User: The target is the SCP2 sterol-binding domain-containing protein from Acinetobacter baumannii.

Target sequence: SAKVIEVDCLSPPLRIFILPAGDGLHFAAQHEAEVDCTLRAPAGNLLHLALARDKTRGLHSPEVSMDGDSAALLELAGIL

Starting minibinder: MTKLDVYKAALKVAKKNKGKDGNISTKDILKLAKLMKKVFGGLSENQARFAAFALYAIAKERLEEEEKQ

In silico complex, binder last:
Amino acid sequence: SAKVIEVDCLSPPLRIFILPAGDGLHFAAQHEAEVDCTLRAPAGNLLHLALARDKTRGLHSPEVSMDGDSAALLELAGIL
Amino acid sequence: MTKLDVYKAALKVAKKNKGKDGNISTKDILKLAKLMKKVFGGLSENQARFAAFALYAIAKERLEEEEKQ
């Protein structure tokens, strides 16, 4: 499924978009259309989510939020 | 290569972007992701790209903190 995922780094303020492409996922600094889901977190939480073997603790941190279409959230979980 | 070496690479990318919109390019994400995969074995390509963005964000935060001092 072709879902658009926004990653909204809260500190420092940065955003990146994960877009479907023919040969995988494309990471882009800008995206003008609506997104299907958003992950919001400070940079340290994002790195921990990226590297930890067990994502559960990081995803339940009070500084981390996720919202959006359930299929897109599942796709985001598969990236992590 | 060490984890510190990858962090230094992320710092170099963040310094290159100083004075711009401050965001990492796709090419630099791919470059850092290759380094992440070398240091953190077992990462998929997408995990490595996500981790590269996160590491860049940390490096950018550190540079901004240093500039305040």

Expert: All structures and binding outcomes here are computed predictions, not measurements.

User: What does Ala57Asp do to the binder?

Expert: It is predicted to diminish binding sharply. Ala57, in helix 3, touches only the target's Pro12, while aspartate also meets Cys9, Leu14 and Ala43. Burying a charge among these largely nonpolar residues probably costs more than the added contact returns.

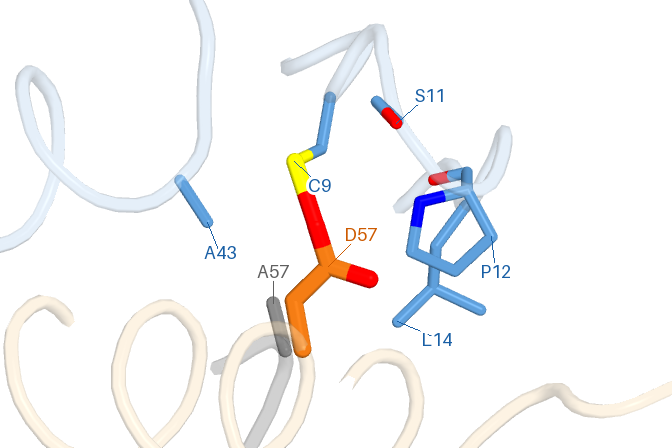
Ala57Asp near target Cys9, Pro12, Leu14 and Ala43, with the old side chain gray, the new one orange and target residues blue. Here and below, any dashes link polar atoms that lie close in one sampled model; a bond that most other predictions lack is treated as absent in the text.

User: And Ala57Leu?

Expert: Predicted binding is about unchanged, so alanine stays. Leucine reaches the same four target residues as aspartate, suggesting that the trouble there is charge rather than size.

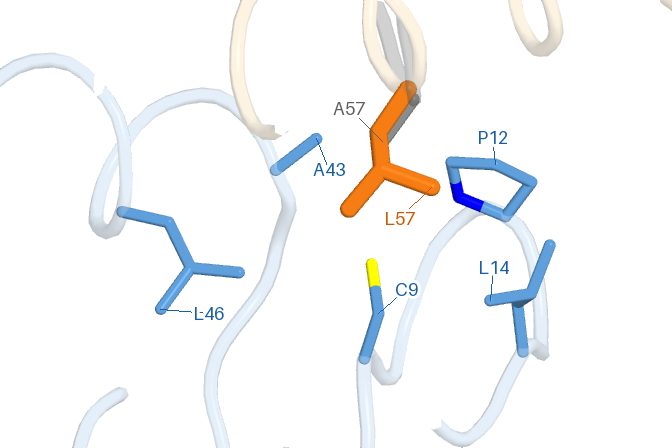
Ala57Leu beside target Cys9, Pro12, Leu14 and Ala43.

User: What about Phe53Glu?

Expert: This mutation is predicted to diminish binding. From helix 3, Phe53 covers the target's strand residues Val7, Cys9, Leu14 and Ile16. Glutamate keeps only Ile16, and its charge likely suits this hydrophobic patch poorly.

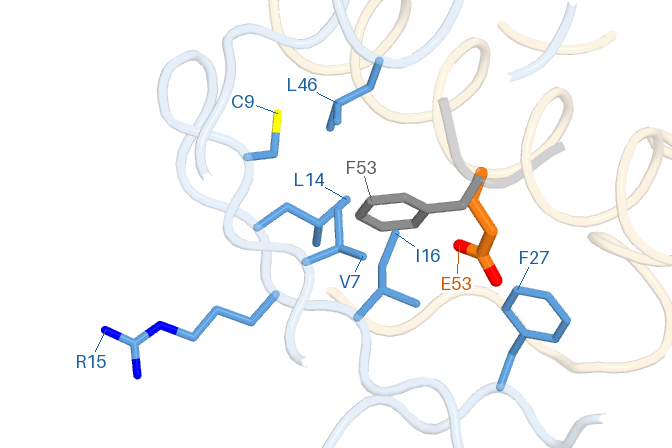
Phe53Glu facing target Val7, Cys9, Leu14 and Ile16.

User: How does Ala54Phe fare?

Expert: It is predicted to diminish binding greatly. Ala54, in helix 3, rests against the target's helical Leu46 and Leu47. Phenylalanine also reaches Val7, Cys9 and Ile16, but binder Arg49 loses its hydrogen bond to the backbone of target Leu25. The ring may wedge the surfaces apart.

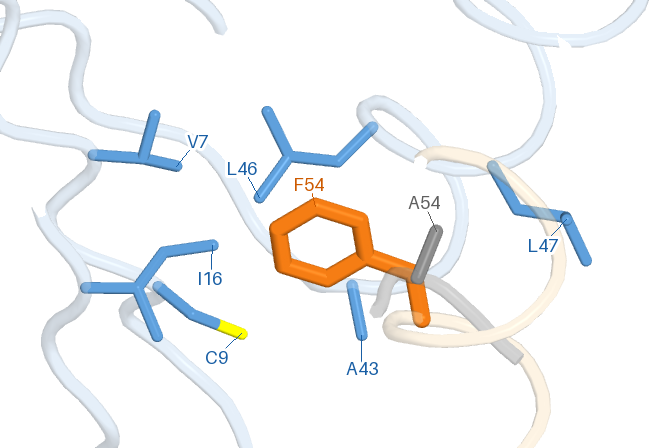
Ala54Phe among target Val7, Cys9, Ile16, Leu46 and Leu47.

User: What if Gly22Ser comes with Glu61Asp?

Expert: Predicted binding stays about level, and neither is kept. Loop residue Gly22 only grazes target Leu14, and serine finds no lasting partner. In helix 3, the shorter Asp61 still touches target Pro12 but loses the hydrogen bond to Ser11, which appears dispensable.

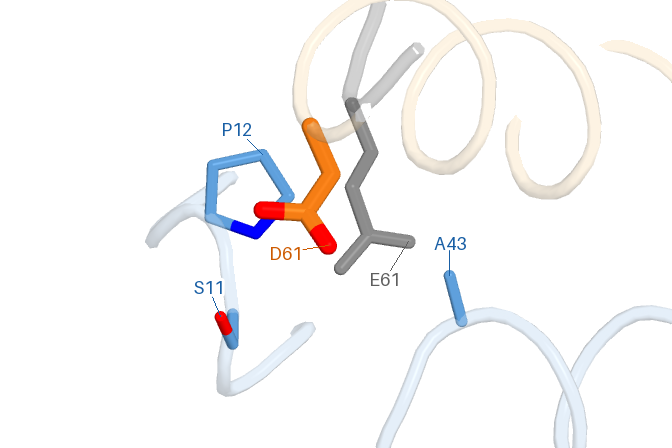
Glu61Asp near target Ser11 and Pro12.

User: And Phe40His?

Expert: Binding is predicted to hold steady, so Phe40 remains. Either ring at this loop position lies against target Leu51, which may explain the tolerance.

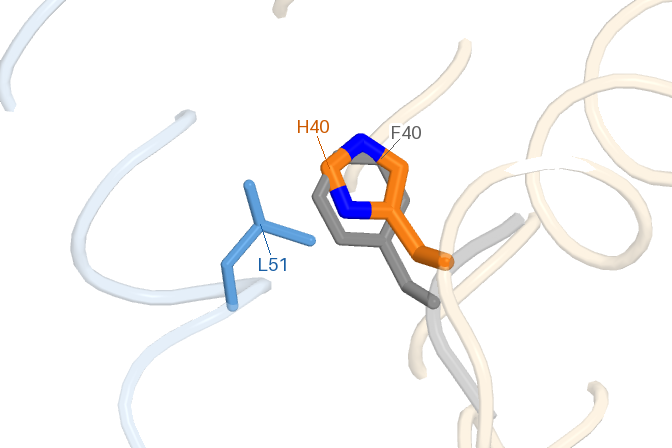
Phe40His beside target Leu51.

User: What does Thr26Tyr do?

Expert: This step is predicted to boost binding and gives the best design so far. Thr26, in helix 2, touches target His26 and hydrogen-bonds to the backbone of Phe27. Tyrosine gives up that bond but lies against both residues, plausibly a better match for their aromatic rings. Binder Phe50 also gains contact with target Phe27, and binder Gln47 bonds to the backbone of target Ala50.

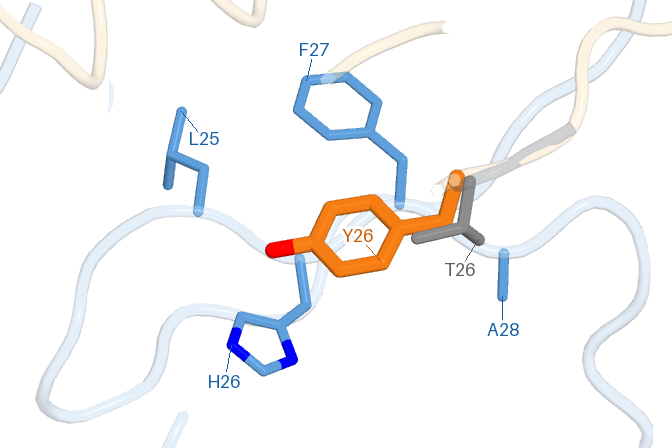
Thr26Tyr alongside target His26 and Phe27.

User: On that design, how does Phe53Ile fare?

Expert: It is predicted to diminish binding steeply. Here Phe53 touches target Leu14 and Ile16, whereas isoleucine touches Ile16 and Phe27, and binder Tyr26 loses its own contact with Phe27. Hydrophobicity alone seems insufficient without the flat ring.

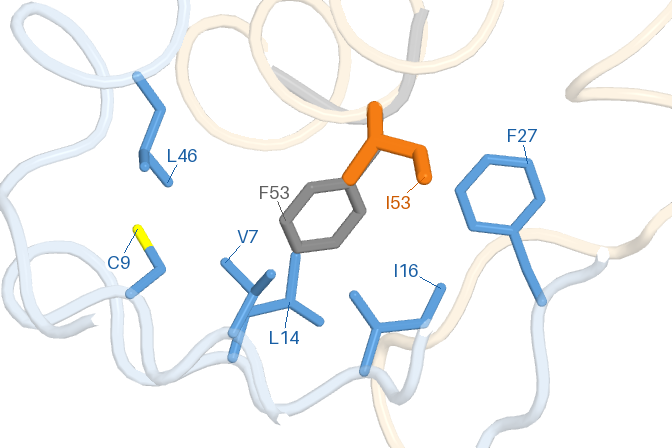
Phe53Ile near target Leu14, Ile16 and Phe27.

User: What about Phe40Trp with Ala57Val?

Expert: Together they are predicted to diminish binding greatly. Trp40 keeps the contact with target Leu51, and Val57 adds target Cys9 and Ala43 to Pro12. Tryptophan's bulk or valine's branching close to the helix backbone could be responsible, but this step cannot separate them.

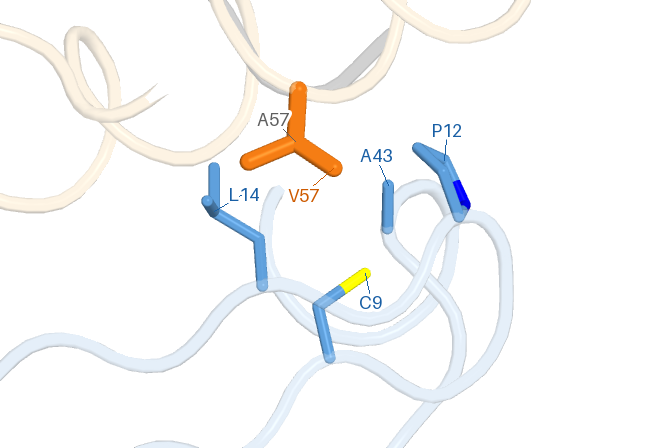
Ala57Val beside target Cys9, Pro12 and Ala43.

User: And Tyr26Thr with Arg49Ile?

Expert: The pair is predicted to diminish binding sharply. The restored threonine makes no stable target contact. In helix 3, Ile49 still meets target Phe27 but cannot make arginine's hydrogen bonds to the backbone of target Asp23 and Leu25. Both losses may contribute.

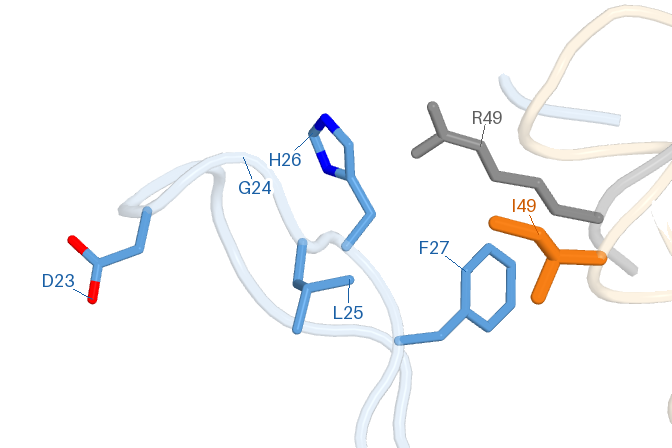
Arg49Ile near target Asp23, Leu25 and Phe27.

User: What happens with Gly22Gln?

Expert: Predicted binding hardly moves, and glycine stays. Both residues merely brush target Leu14, so this loop position seems peripheral.

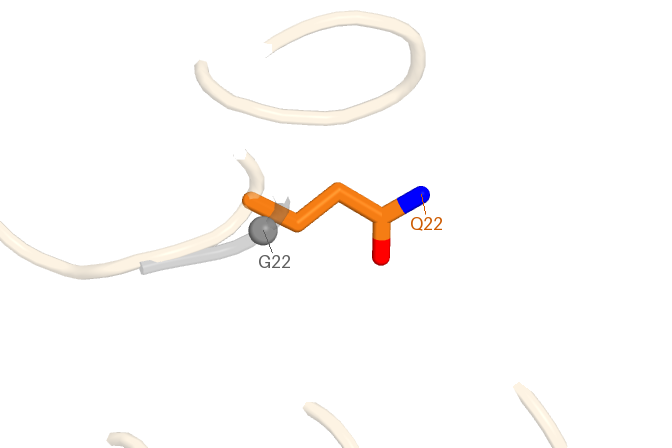
Gly22Gln, with no target residue close enough to draw.

User: How about Phe53Tyr?

Expert: Tyrosine is predicted to diminish binding. It keeps target Ile16 but loses Leu14. The ring survives, yet its added hydroxyl is probably awkward on this nonpolar patch.

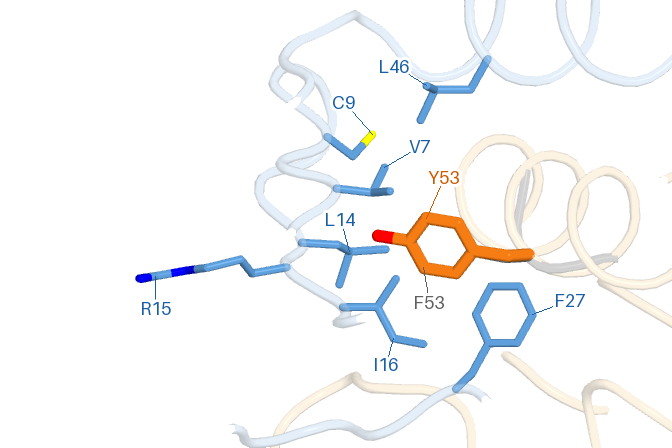
Phe53Tyr facing target Val7, Cys9, Leu14 and Ile16.

User: And Ile24Val?

Expert: This step is predicted to diminish binding. Either loop residue only skims target Ile16, so the contacts do not explain the result.

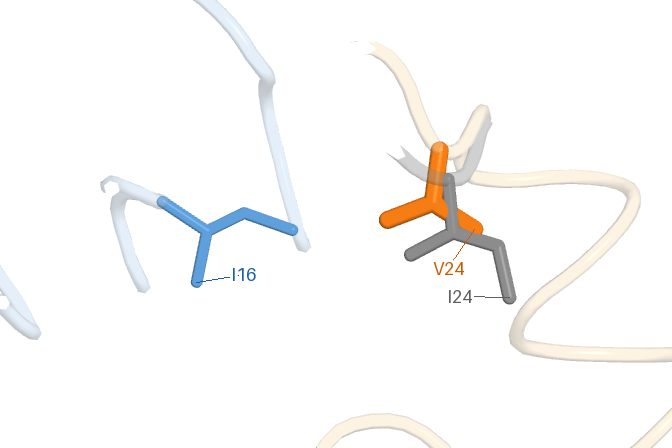
Ile24Val near target Ile16.

User: What does Arg49Tyr do?

Expert: It is predicted to diminish binding severely. Tyrosine retains contact with target Phe27 but loses the backbone hydrogen bonds to Asp23 and Leu25. With binder Tyr26 unchanged this time, the result suggests that arginine's long, hydrogen-donating side chain matters in itself.

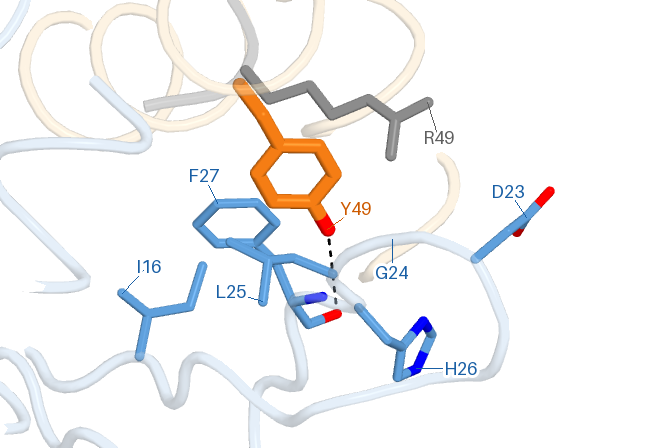
Arg49Tyr beside target Asp23, Leu25 and Phe27.

User: What if Ile24Val is paired with Ala54Tyr?

Expert: The combination is predicted to diminish binding greatly. Val24 has no lasting target contact, while Tyr54 extends beyond target Leu46 and Leu47 to Val7, Cys9 and Ile16. Binder Asn23, Tyr26 and Ile29 each lose a contact. As with Ala54Phe, crowding seems likely, although Ile24Val is also unfavorable alone.

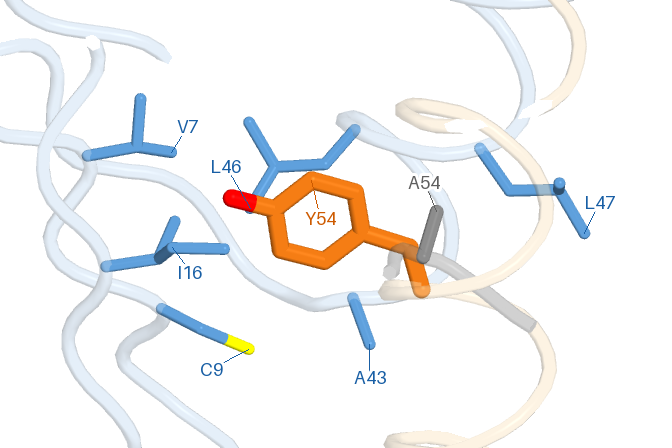
Ala54Tyr among target Val7, Cys9, Ile16, Leu46 and Leu47.

User: How do Phe50Tyr and Glu61Arg fare together?

Expert: They are predicted to diminish binding. Phe50, in helix 3, sits among target Ile18, Phe27, Leu46, Ala50 and Leu80. Tyrosine trades Ile18 for Val7 and Leu49 and hydrogen-bonds to the backbone of Leu46. Arg61 keeps target Pro12 but loses the bond to Ser11. A hydroxyl in an oily pocket may be costly, but neither mutation is isolated.

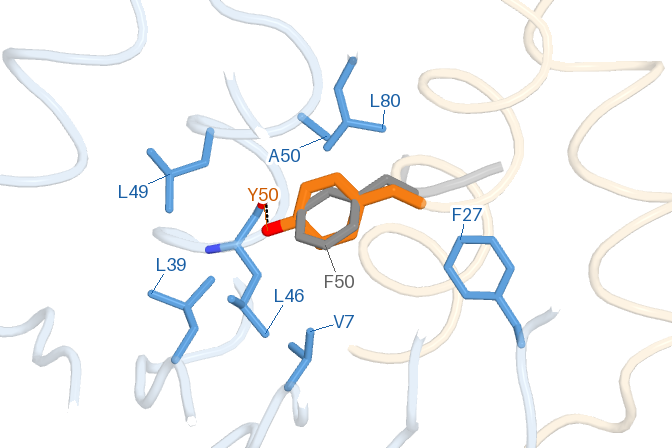
Phe50Tyr among target Val7, Phe27, Leu46, Leu49, Ala50 and Leu80.

User: What about Ile58Val?

Expert: It is predicted to boost binding and joins Tyr26 in the best design so far. Both side chains touch target Ala43 and Leu47 from helix 3. Elsewhere, binder Phe50 gains target Val7 and Leu39, while binder Arg49 loses its bond to target Asp23. The smaller residue may let the helix settle differently, though its own contacts do not explain the gain.

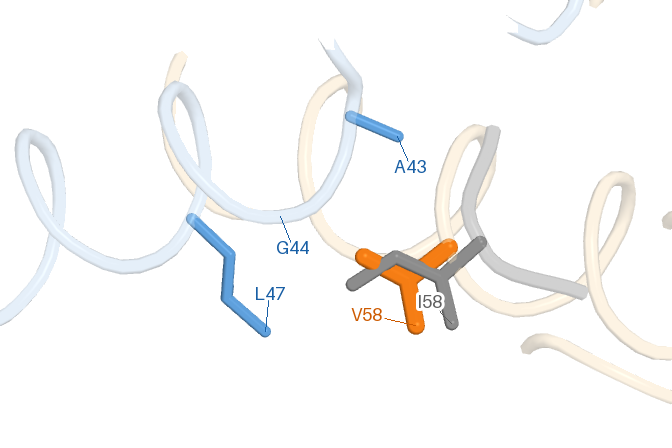
Ile58Val beside target Ala43, Gly44 and Leu47.

User: And Gln47Leu with Lys60Met?

Expert: These helix 3 mutations are predicted to boost binding, and both are kept. Binder Leu47 gives up glutamine's hydrogen bond to the backbone of target Leu80, but still touches that residue and adds Ala50. Met60 keeps target Leu14 and loses Pro12. Nonpolar side chains plausibly suit these surroundings, though the credit cannot be divided.

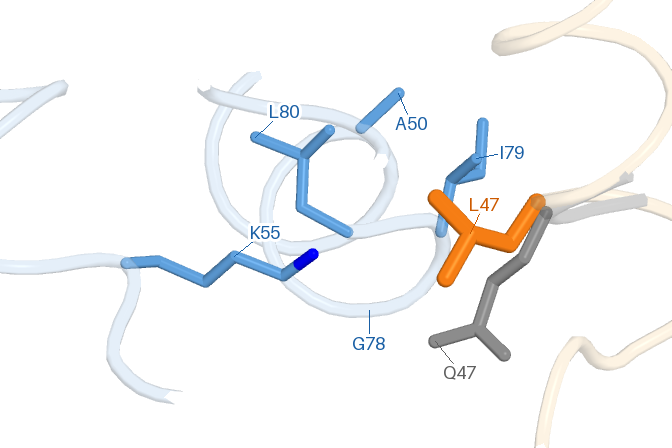
Gln47Leu near target Ala50 and Leu80.

User: Which design is best overall?

Expert: The one carrying Thr26Tyr, Gln47Leu, Ile58Val and Lys60Met. Together they are predicted to boost binding greatly over the start, with a confidently modelled interface.

Final sequence: MTKLDVYKAALKVAKKNKGKDGNISYKDILKLAKLMKKVFGGLSENLARFAAFALYAVAMERLEEEEKQ

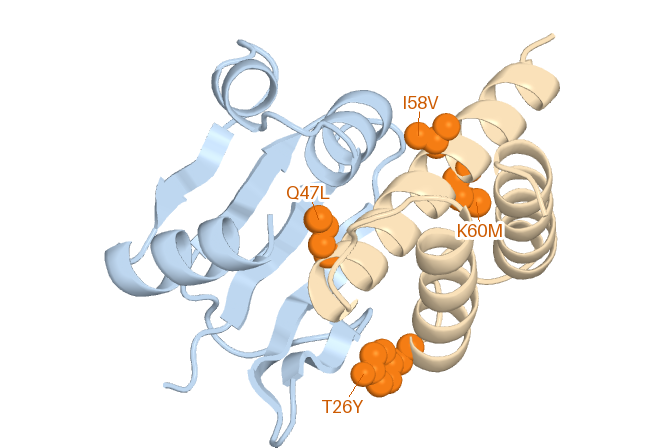
The final complex, with the target pale blue, the binder pale orange and side chains that differ from the start as orange spheres.

User: What does this target want from a binder?

Expert: The predictions favor a largely hydrophobic helix laid against the target's strands and helical surface. On the binder, that means phenylalanine at 53 for the patch around target Leu14 and Ile16, Phe50 retained in its nonpolar pocket, and arginine at 49 to bond with the target backbone. They also favor tyrosine at 26 against target His26 and Phe27, alanine at 54 and valine at 58 against the target helix, and leucine at 47 together with methionine at 60.

They disfavor large rings at binder position 54, a negative charge at 53 or 57, replacing Phe53 or Arg49, and shortening Ile24. Extra contacts alone are a poor guide, since bulky residues at 54 touch more of the target in designs predicted to bind far less well.